Improving a nanobody against a phage-related protein from Clostridium kluyveri, one round at a time

The target is a phage-related protein from the bacterium Clostridium kluyveri; the sequence shown may be only one domain of it. The binder is a nanobody, a single antibody domain that grips mainly through three loops, CDR1, CDR2 and CDR3. Both chains are numbered sequentially from their first residue.

Target sequence: MSENTDMKQLGVEVELDRKRRLVFDLNALCDIEEKYESVDNAIKAVGKFGKGGMKDLRYMLWKGLSNEDEKLTEEDAGRLMDTPMLGVLTDKLLLALGISLPPKNESKNEETKGTDAAKK

Starting nanobody sequence: EVQLQESGGGLVQAGGSLRLSCAASGSIFNVILEGWYRQAPGKQREVVAVIDSDGSTDYVDSVKGRFTISRDNAKNTVYLQMNSLKPEDTAVYYCNVIYRDGSVRQEWGKGTLVTVSS

Folding the sequences together gives this model.
Amino acid sequence: MSENTDMKQLGVEVELDRKRRLVFDLNALCDIEEKYESVDNAIKAVGKFGKGGMKDLRYMLWKGLSNEDEKLTEEDAGRLMDTPMLGVLTDKLLLALGISLPPKNESKNEETKGTDAAKK
Amino acid sequence: EVQLQESGGGLVQAGGSLRLSCAASGSIFNVILEGWYRQAPGKQREVVAVIDSDGSTDYVDSVKGRFTISRDNAKNTVYLQMNSLKPEDTAVYYCNVIYRDGSVRQEWGKGTLVTVSS
Repeated sequence: MSENTDMKQLGVEVELDRKRRLVFDLNALCDIEEKYESVDNAIKAVGKFGKGGMKDLRYMLWKGLSNEDEKLTEEDAGRLMDTPMLGVLTDKLLLALGISLPPKNESKNEETKGTDAAKK
Repeated sequence: EVQLQESGGGLVQAGGSLRLSCAASGSIFNVILEGWYRQAPGKQREVVAVIDSDGSTDYVDSVKGRFTISRDNAKNTVYLQMNSLKPEDTAVYYCNVIYRDGSVRQEWGKGTLVTVSS
């Protein structure tokens, strides 16, 4: 039981005003790529807490909640955020993004494509 | 599977300095973001400093001007230079890496204790 892609019912549970699910479906991923050019750029933006980091965290939370609650606005997502929980929220968003990305077997050949000559 | 190990913690007088190191085992491919976090007794873990794959850094306001994060790619090690330490910097410090290995992954170190006495 513990595994496979570990999709527990499709998404990552997060406790906010109630228990909600974070799911980055294709529409959310397309929006994220349009705004940030890549999911990796979105991850960098969420992980930083300078002047733009809270806005990026709010946006990503909104996109992750929208699959379950399409009426939720970005401002509503911001009202669900609580400063002491930002680290937990970031962890949950990253986990949800990881579940939504391509299978790891194929991606890892990208740059190190080296056919793995450096195998141990 | 990446493992992180912090070192450099210890007891220091207020006003002193410490340098923390976080060494990663194995090759990390496609690092996205690395950082230092800390947890004081009875409190939640908070972010202290981050450095992204382009070398851009950011810091929580309470440490700006006193702490510096840096990365040595050849050694696969991230550092936190902590100057002008204050008792309120007392915490267990953890390093963190977010990287891509097919999917996005996050790894945490085991932590190193920093105690700043007045």

The site is mostly helical, with loops at its edges. One part is rich in positive charge, with K44, K48 and K51. Beside it lies a greasy strip containing I43, L94 and L101, flanked by two acids, D40 and D91. In the starting model, binder I32 and L33 (CDR1) rest on the helix around target I43 and G47. Binder D52 and D54 (CDR2) pair with target K48 and K44. In CDR3, binder I98 and V104 cover the greasy strip, and R100 pairs with target D40.

Every structure and binding effect described here is computed, not measured, so whether any of these designs truly binds is unknown. Each round tests substitutions on the parent sequence, meaning the best design so far.

Round 1. The substitutions are D52I in CDR2, with R100D and Q106N in CDR3. Predicted affinity decreases sharply, and the parent sequence stays as it was. In the parent, D52 pairs with target K48 and R100 with target D40, while Q106 only grazes target D91 and L94. The variant gives no reliable modelled placement. Probably the charges matter: I52 cannot pair with a lysine, and D100 would face another acid.

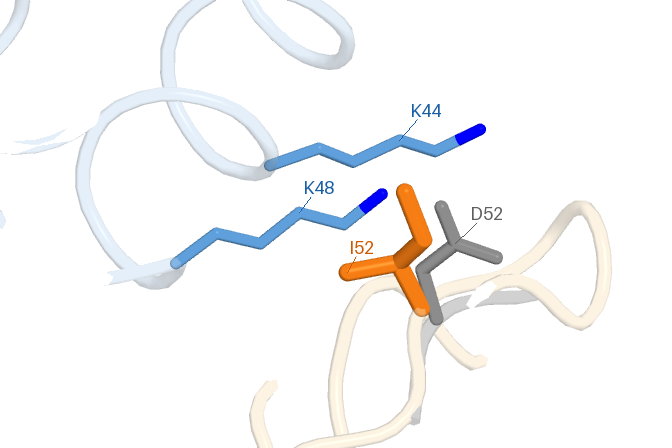
Binder substitution D52I near target K44 and K48, laid onto the earlier pose; the old side chain is gray, the new one orange and the target residues blue. Here and below, any dashes link polar atoms that lie close in one sampled model; some don't hold up in repeat predictions, and the text doesn't count them.

Round 2. S56Q in CDR2 is paired with Q106A in CDR3. Computed binding goes down by a large margin, so the parent sequence is kept. S56 had hydrogen-bonded to target K48, and Q106 had made light contact with target D91 and L94. The model no longer settles on a trustworthy pose. Alanine's small, nonpolar side chain may offer too little at 106, but the two changes cannot be separated.

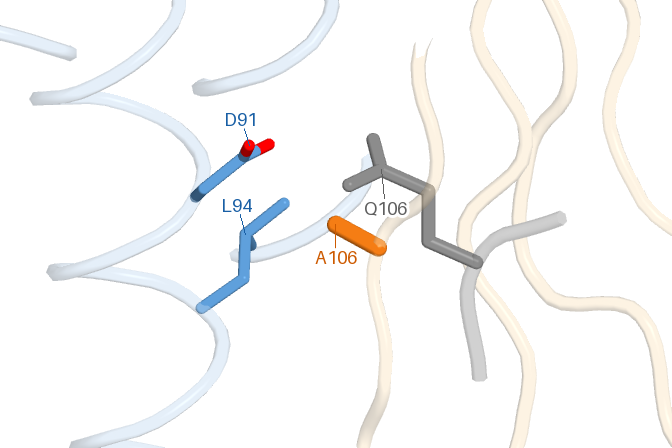
Binder substitution Q106A near target D91 and L94.

Round 3. Two CDR3 substitutions, G102A and V104L, are made together. Predicted binding is improved, and this variant becomes the parent sequence. V104 had packed on target I43 and L101; L104 packs on target I43, L94 and G98 as the pose shifts. A102, like G102 before it, makes only slight contact. R100 gains packing on target L101 and K104, though its charge now sits near that lysine's. The longer leucine plausibly suits the greasy strip better.

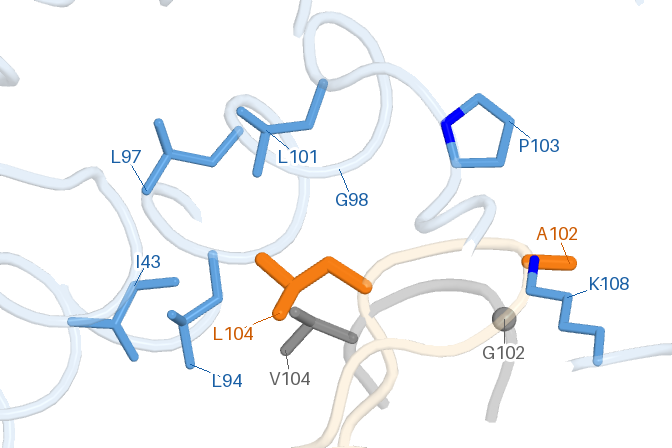
Binder substitutions V104L and G102A near target I43, L94, L97, G98, L101, P103 and K108.

Round 4. This round combines S56A in CDR2 with I98R and L104V in CDR3. The variant underperforms the parent sequence in silico and is set aside. A56 touches target K48 as lightly as S56 did. R98 keeps packing on target L94 but loses I43, and V104 gives up target L94. A likely reason is that a charged arginine fits poorly in a greasy strip, though the shorter valine may contribute too.

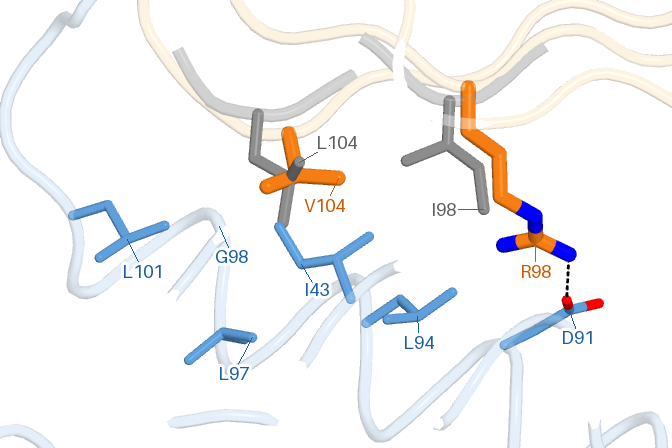
Binder substitutions L104V and I98R near target I43, D91, L94, L97, G98 and L101.

Round 5. I98V and D101Y both fall in CDR3. Predicted affinity decreases, and the parent sequence does not change. I98 had packed on target I43 and L94, whereas V98 only brushes them. D101 had shared a backbone hydrogen bond with target K104; Y101 makes no steady contact, and neighboring A102 takes over that bond. Valine's smaller side chain may cover the greasy surface less well.

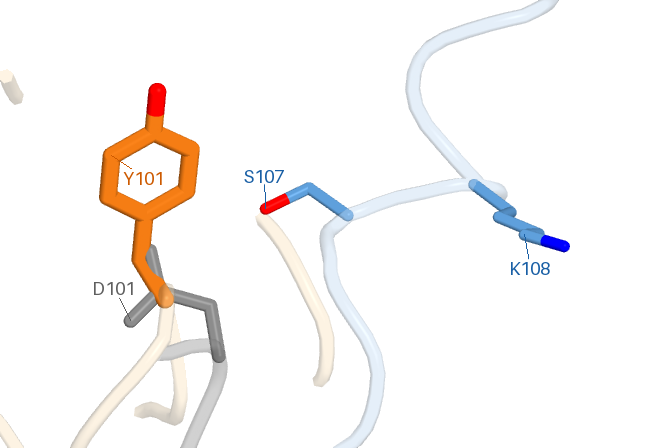
Binder substitution D101Y near target S107 and K108.

Round 6. Three CDR2 substitutions, D52Y, S53L and S56P, arrive together. Computed binding drops steeply, leaving the parent sequence in place. D52 had paired with target K48 and packed on K44, while S53 and S56 had made light contacts with those two lysines. No dependable pose emerges for the variant. Losing the acid at 52 probably hurts beside so much positive charge, although the other two changes may share the blame.

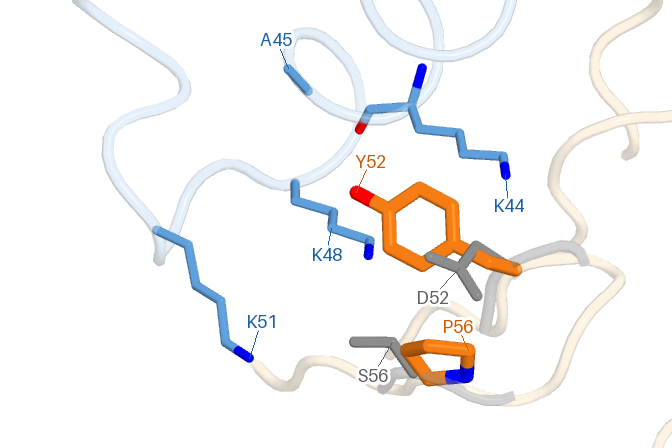
Binder substitutions D52Y and S56P near target K44, A45, K48 and K51, laid onto the earlier pose.

Round 7. I32V in CDR1 is joined by D54S in CDR2. The variant falls far behind the parent sequence in predicted affinity and is dropped. I32 had packed on target D40, I43 and K44, and D54 had formed a salt bridge with target K44. The modelled complex becomes unreliable. Serine carries no charge to pair with the lysine, which may explain part of the loss.

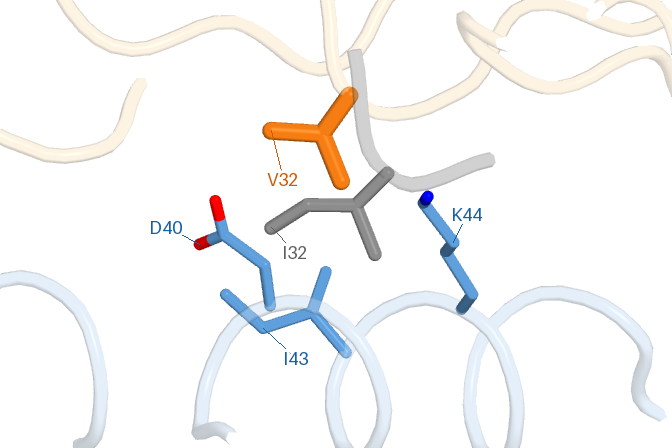
Binder substitution I32V near target D40, I43 and K44.

Round 8. Next come L33V in CDR1 and R100S in CDR3. Predicted binding is greatly reduced, and the parent sequence remains. L33 had packed on target G47. R100 had paired with target D40, packed on L101 and K104, and hydrogen-bonded to the backbone of P102. The variant has no pose worth trusting. Serine is short and uncharged, so it probably cannot replace what arginine did.

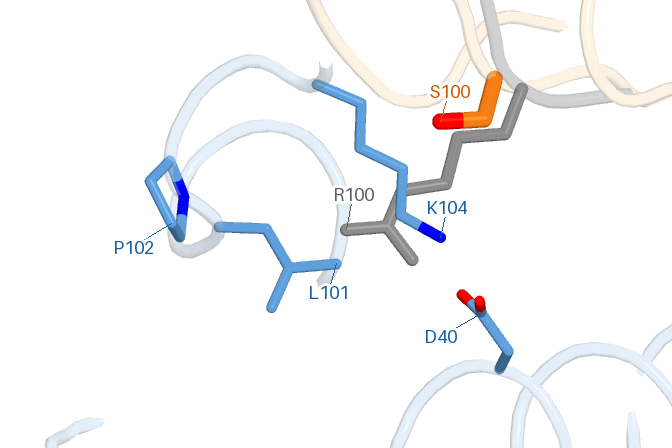
Binder substitution R100S near target D40, L101, P102 and K104.

Round 9. I32E in CDR1 is tried with T57L in CDR2. Predicted affinity is essentially unchanged, so the parent sequence is retained. E32 still packs on target D40 and I43 and gains a salt bridge with K104, but its negative charge lies close to D40. Residue 57 has no steady contact either way. The new attraction and the new repulsion may roughly cancel.

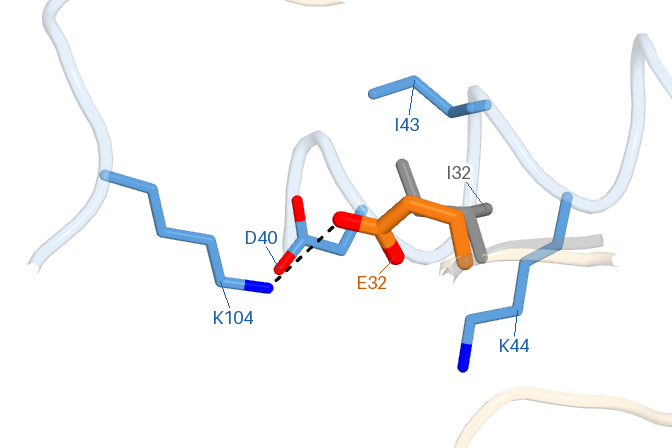
Binder substitution I32E near target D40, I43, K44 and K104.

Round 10. S56D and D58N in CDR2 are combined with Q106Y in CDR3. The variant outperforms the parent sequence in silico and replaces it. D56 forms salt bridges with target K48 and K51, where S56 had barely touched K48. N58 hydrogen-bonds to the backbone of target K48, and Y106 to that of L94 while packing on L94 and G98. Framework residues Y37, Q44 and E46 gain contacts as the pose shifts, while R100 loses its packing on target L101 and K104. An acid beside lysines is a sensible match, but the round does not show which change helps.

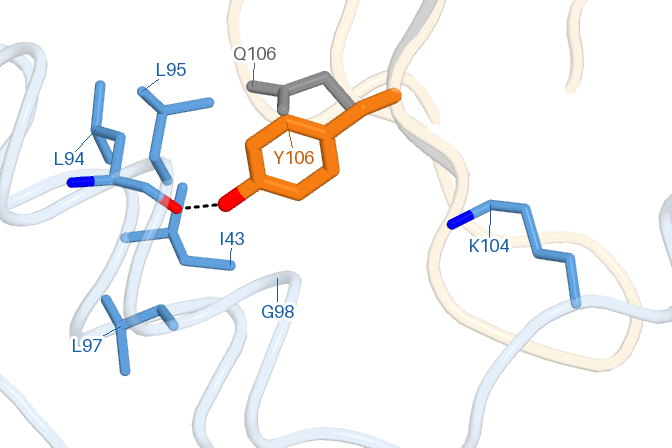
Binder substitution Q106Y near target I43, L94, L95, L97, G98 and K104, with the old binder laid onto the new pose.

Round 11. L33I in CDR1 accompanies D54S in CDR2. Computed binding goes down heavily, and the parent sequence holds. L33 had packed on target G47, and D54 had paired with target K44. Once more, no credible pose results. The lost negative charge at 54 is a plausible cause, but the reshaped side chain at 33 cannot be ruled out.

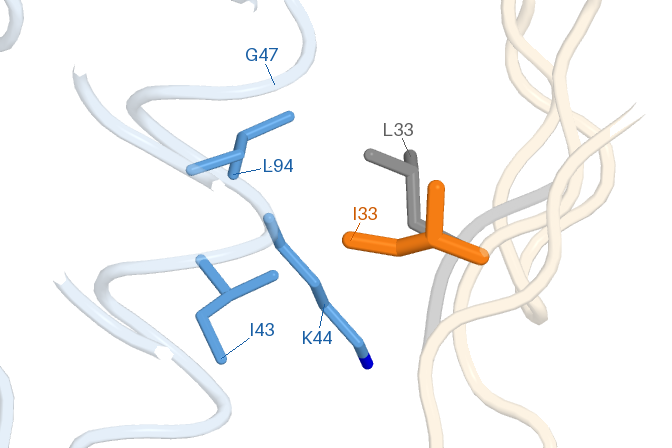
Binder substitution L33I near target I43, K44, G47 and L94, laid onto the earlier pose.

Round 12. Both substitutions, L104Y and Y106E, lie in CDR3. Predicted affinity falls a long way, so the parent sequence carries on. Y104 actually gains contacts, packing on target V39, D40, I43 and L101 and hydrogen-bonding to D40. E106 loses the hold on target L94 and G98 and sits near D91. Repulsion between those two acids may be part of the problem. The framework contacts of Y37, Q44 and E46 disappear as well.

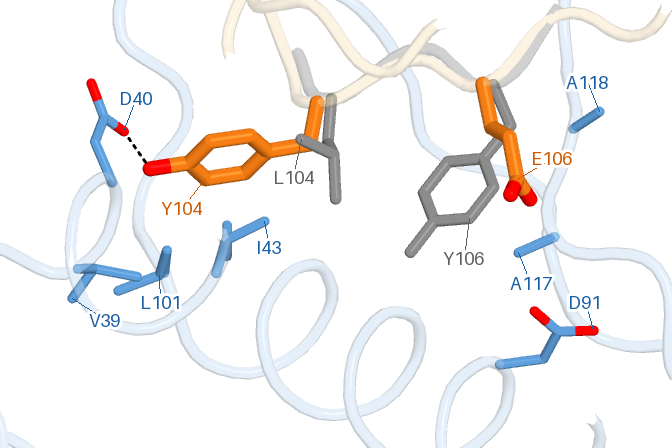
Binder substitutions L104Y and Y106E near target V39, D40, I43, D91, L101, A117 and A118, with the old binder laid onto the new pose.

Round 13. I98A and Y106D, again in CDR3, are tested together. The variant does far worse than the parent sequence in the predictions and is not kept. I98 had packed on target I43 and L94, and Y106 on L94 and G98; neither replacement makes a steady contact. Framework R45 also loses its salt bridge with target D91. Two smaller side chains probably leave greasy surface uncovered.

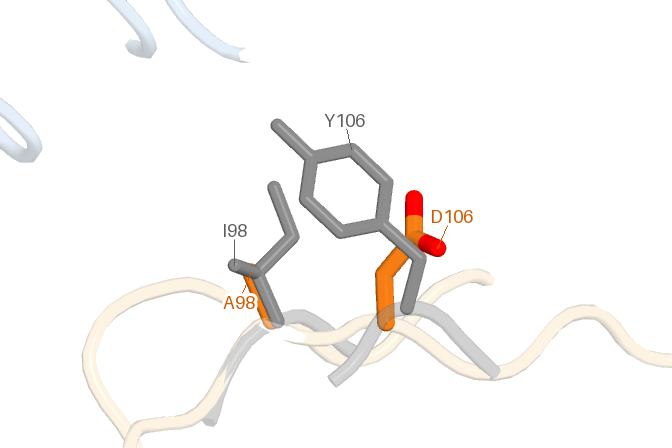
Binder substitutions Y106D and I98A, with the old binder laid onto the new pose and no target residue close enough to be drawn.

Round 14. R100T, S103T and Y106N all change CDR3. Predicted binding is about level with the parent sequence, which therefore stays. T100 gives up the salt bridge with target D40, and N106 keeps only light contact with L94, L95 and G98. In exchange, T103 packs on target P103 and K104, and binder L33 reaches I43 and L94. These gains may offset the losses.

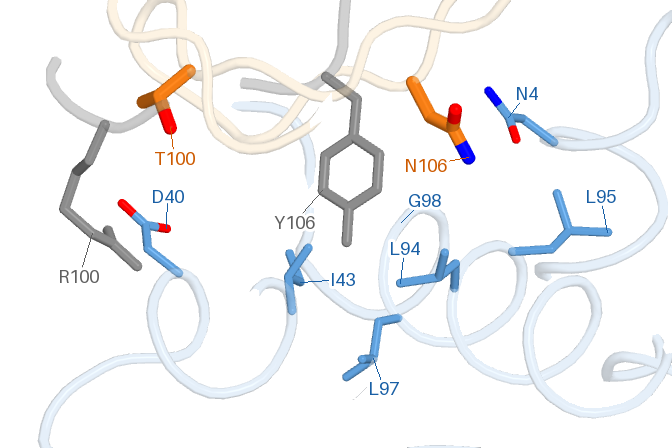
Binder substitutions Y106N and R100T near target N4, D40, I43, L94, L95, L97 and G98.

Round 15. V50G in CDR2 is paired with D101S in CDR3. Predicted affinity increases, and the variant becomes the parent sequence. V50 had packed on target G47, K48 and F49, while G50 barely meets F49. Residue 101 has no steady contact before or after. Elsewhere, L33 gains packing on target I43 and L94, and N58 hydrogen-bonds to the backbone of G47. The contacts do not show which substitution brings the gain.

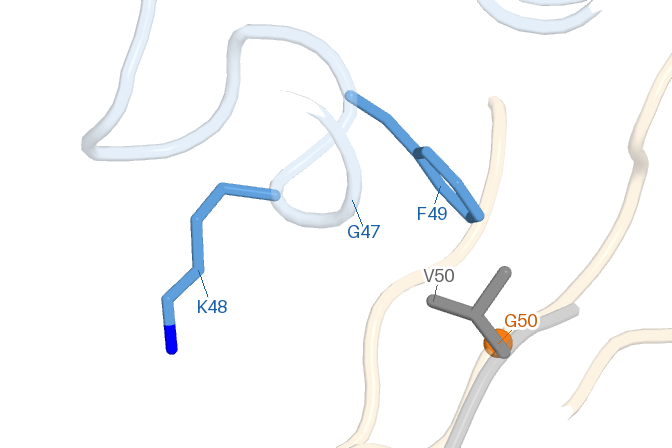
Binder substitution V50G near target G47, K48 and F49.

Round 16. Y59E in CDR2 is combined with R100W in CDR3. Computed binding goes down, and the parent sequence is unchanged. Residue 59 brushes target F49 in both versions. W100 replaces the salt bridge to target D40 with a hydrogen bond and packs on K104. Tryptophan has no positive charge to offer the acid, which may account for some of the decline.

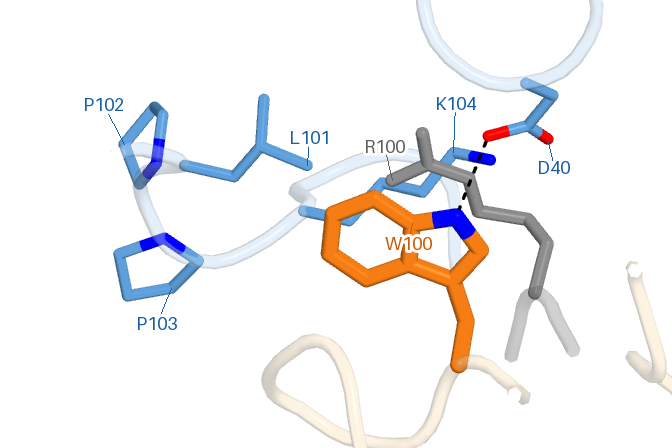
Binder substitution R100W near target D40, L101, P102, P103 and K104.

Round 17. Three CDR3 substitutions, R100D, A102G and Y106N, are made at once. Predicted binding is reduced severely, and the parent sequence survives. R100 had paired with target D40, and Y106 had packed on L94 and G98 and hydrogen-bonded to their backbone; A102 had no steady contact. The variant cannot be placed with confidence. An aspartate at 100 would probably repel D40.

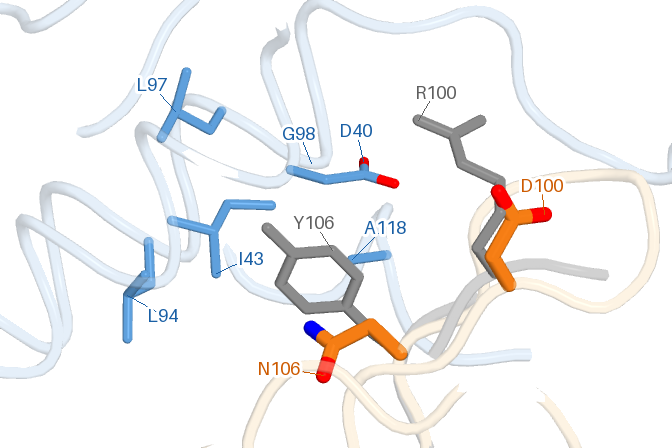
Binder substitutions Y106N and R100D near target D40, I43, L94, L97, G98 and A118, laid onto the earlier pose.

Round 18. G50V in CDR2 is joined by R100K in CDR3. The variant underperforms the parent sequence in silico by a wide margin and is rejected. V50 packs on target F49, and K100 keeps the salt bridge with D40. The pose shifts, and N58 hydrogen-bonds to the backbone of target K48 instead of G47. These contacts do not explain so large a drop.

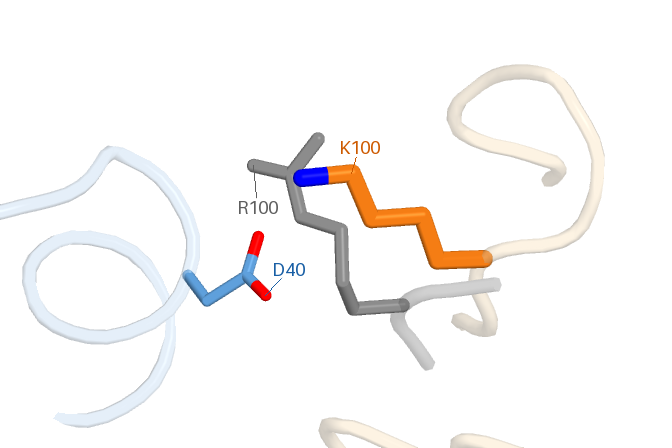
Binder substitution R100K near target D40.

The overall best is therefore the variant adopted in round 15. It carries V50G, S56D, D58N, D101S, G102A, V104L and Q106Y, and its predicted affinity is far higher than that of the starting design.

Final nanobody sequence: EVQLQESGGGLVQAGGSLRLSCAASGSIFNVILEGWYRQAPGKQREVVAGIDSDGDTNYVDSVKGRFTISRDNAKNTVYLQMNSLKPEDTAVYYCNVIYRSASLRYEWGKGTLVTVSS

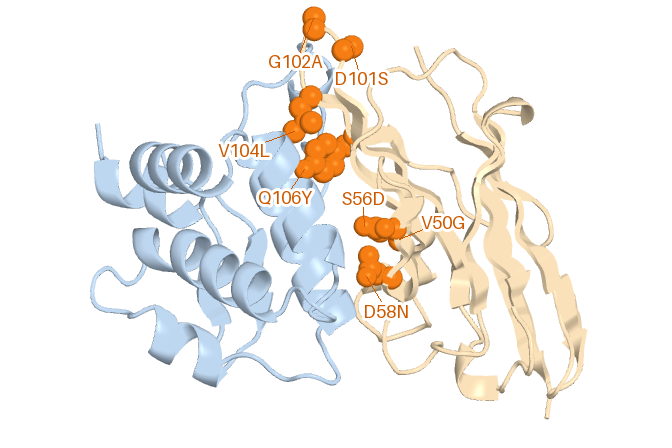
The whole final complex, with the target pale blue, the binder pale orange and the side chains that differ from the start shown as orange spheres.

What does this target want from a binder? Around target K44, K48 and K51, the predictions favor acids at binder positions 52, 54 and 56. Uncharged replacements at 52 and 54 always coincide with large losses, though always beside other changes. D56 arrives in a successful trio, so its own share is unknown.

Along target I43, L94 and L101, the predictions favor aliphatic side chains: leucine at 33, isoleucine at 98 and leucine at 104. Arginine, valine and alanine at 98 all appear in weaker variants. Position 32 is less clear, since isoleucine works but glutamate comes out level.

Opposite target D40, arginine at 100 is the safest choice. Aspartate there is best avoided, as it appears only in variants that fare far worse. Charge alone is not a full account, because lysine accompanies a large loss while threonine, with two other changes, breaks even. At 106, near target L94, G98 and D91, tyrosine is favored and acids look unwise; asparagine gives mixed results.

Glycine at 50 and serine at 101 belong to the best design, but their separate effects remain unresolved. Testing them one at a time would be the natural way to find out.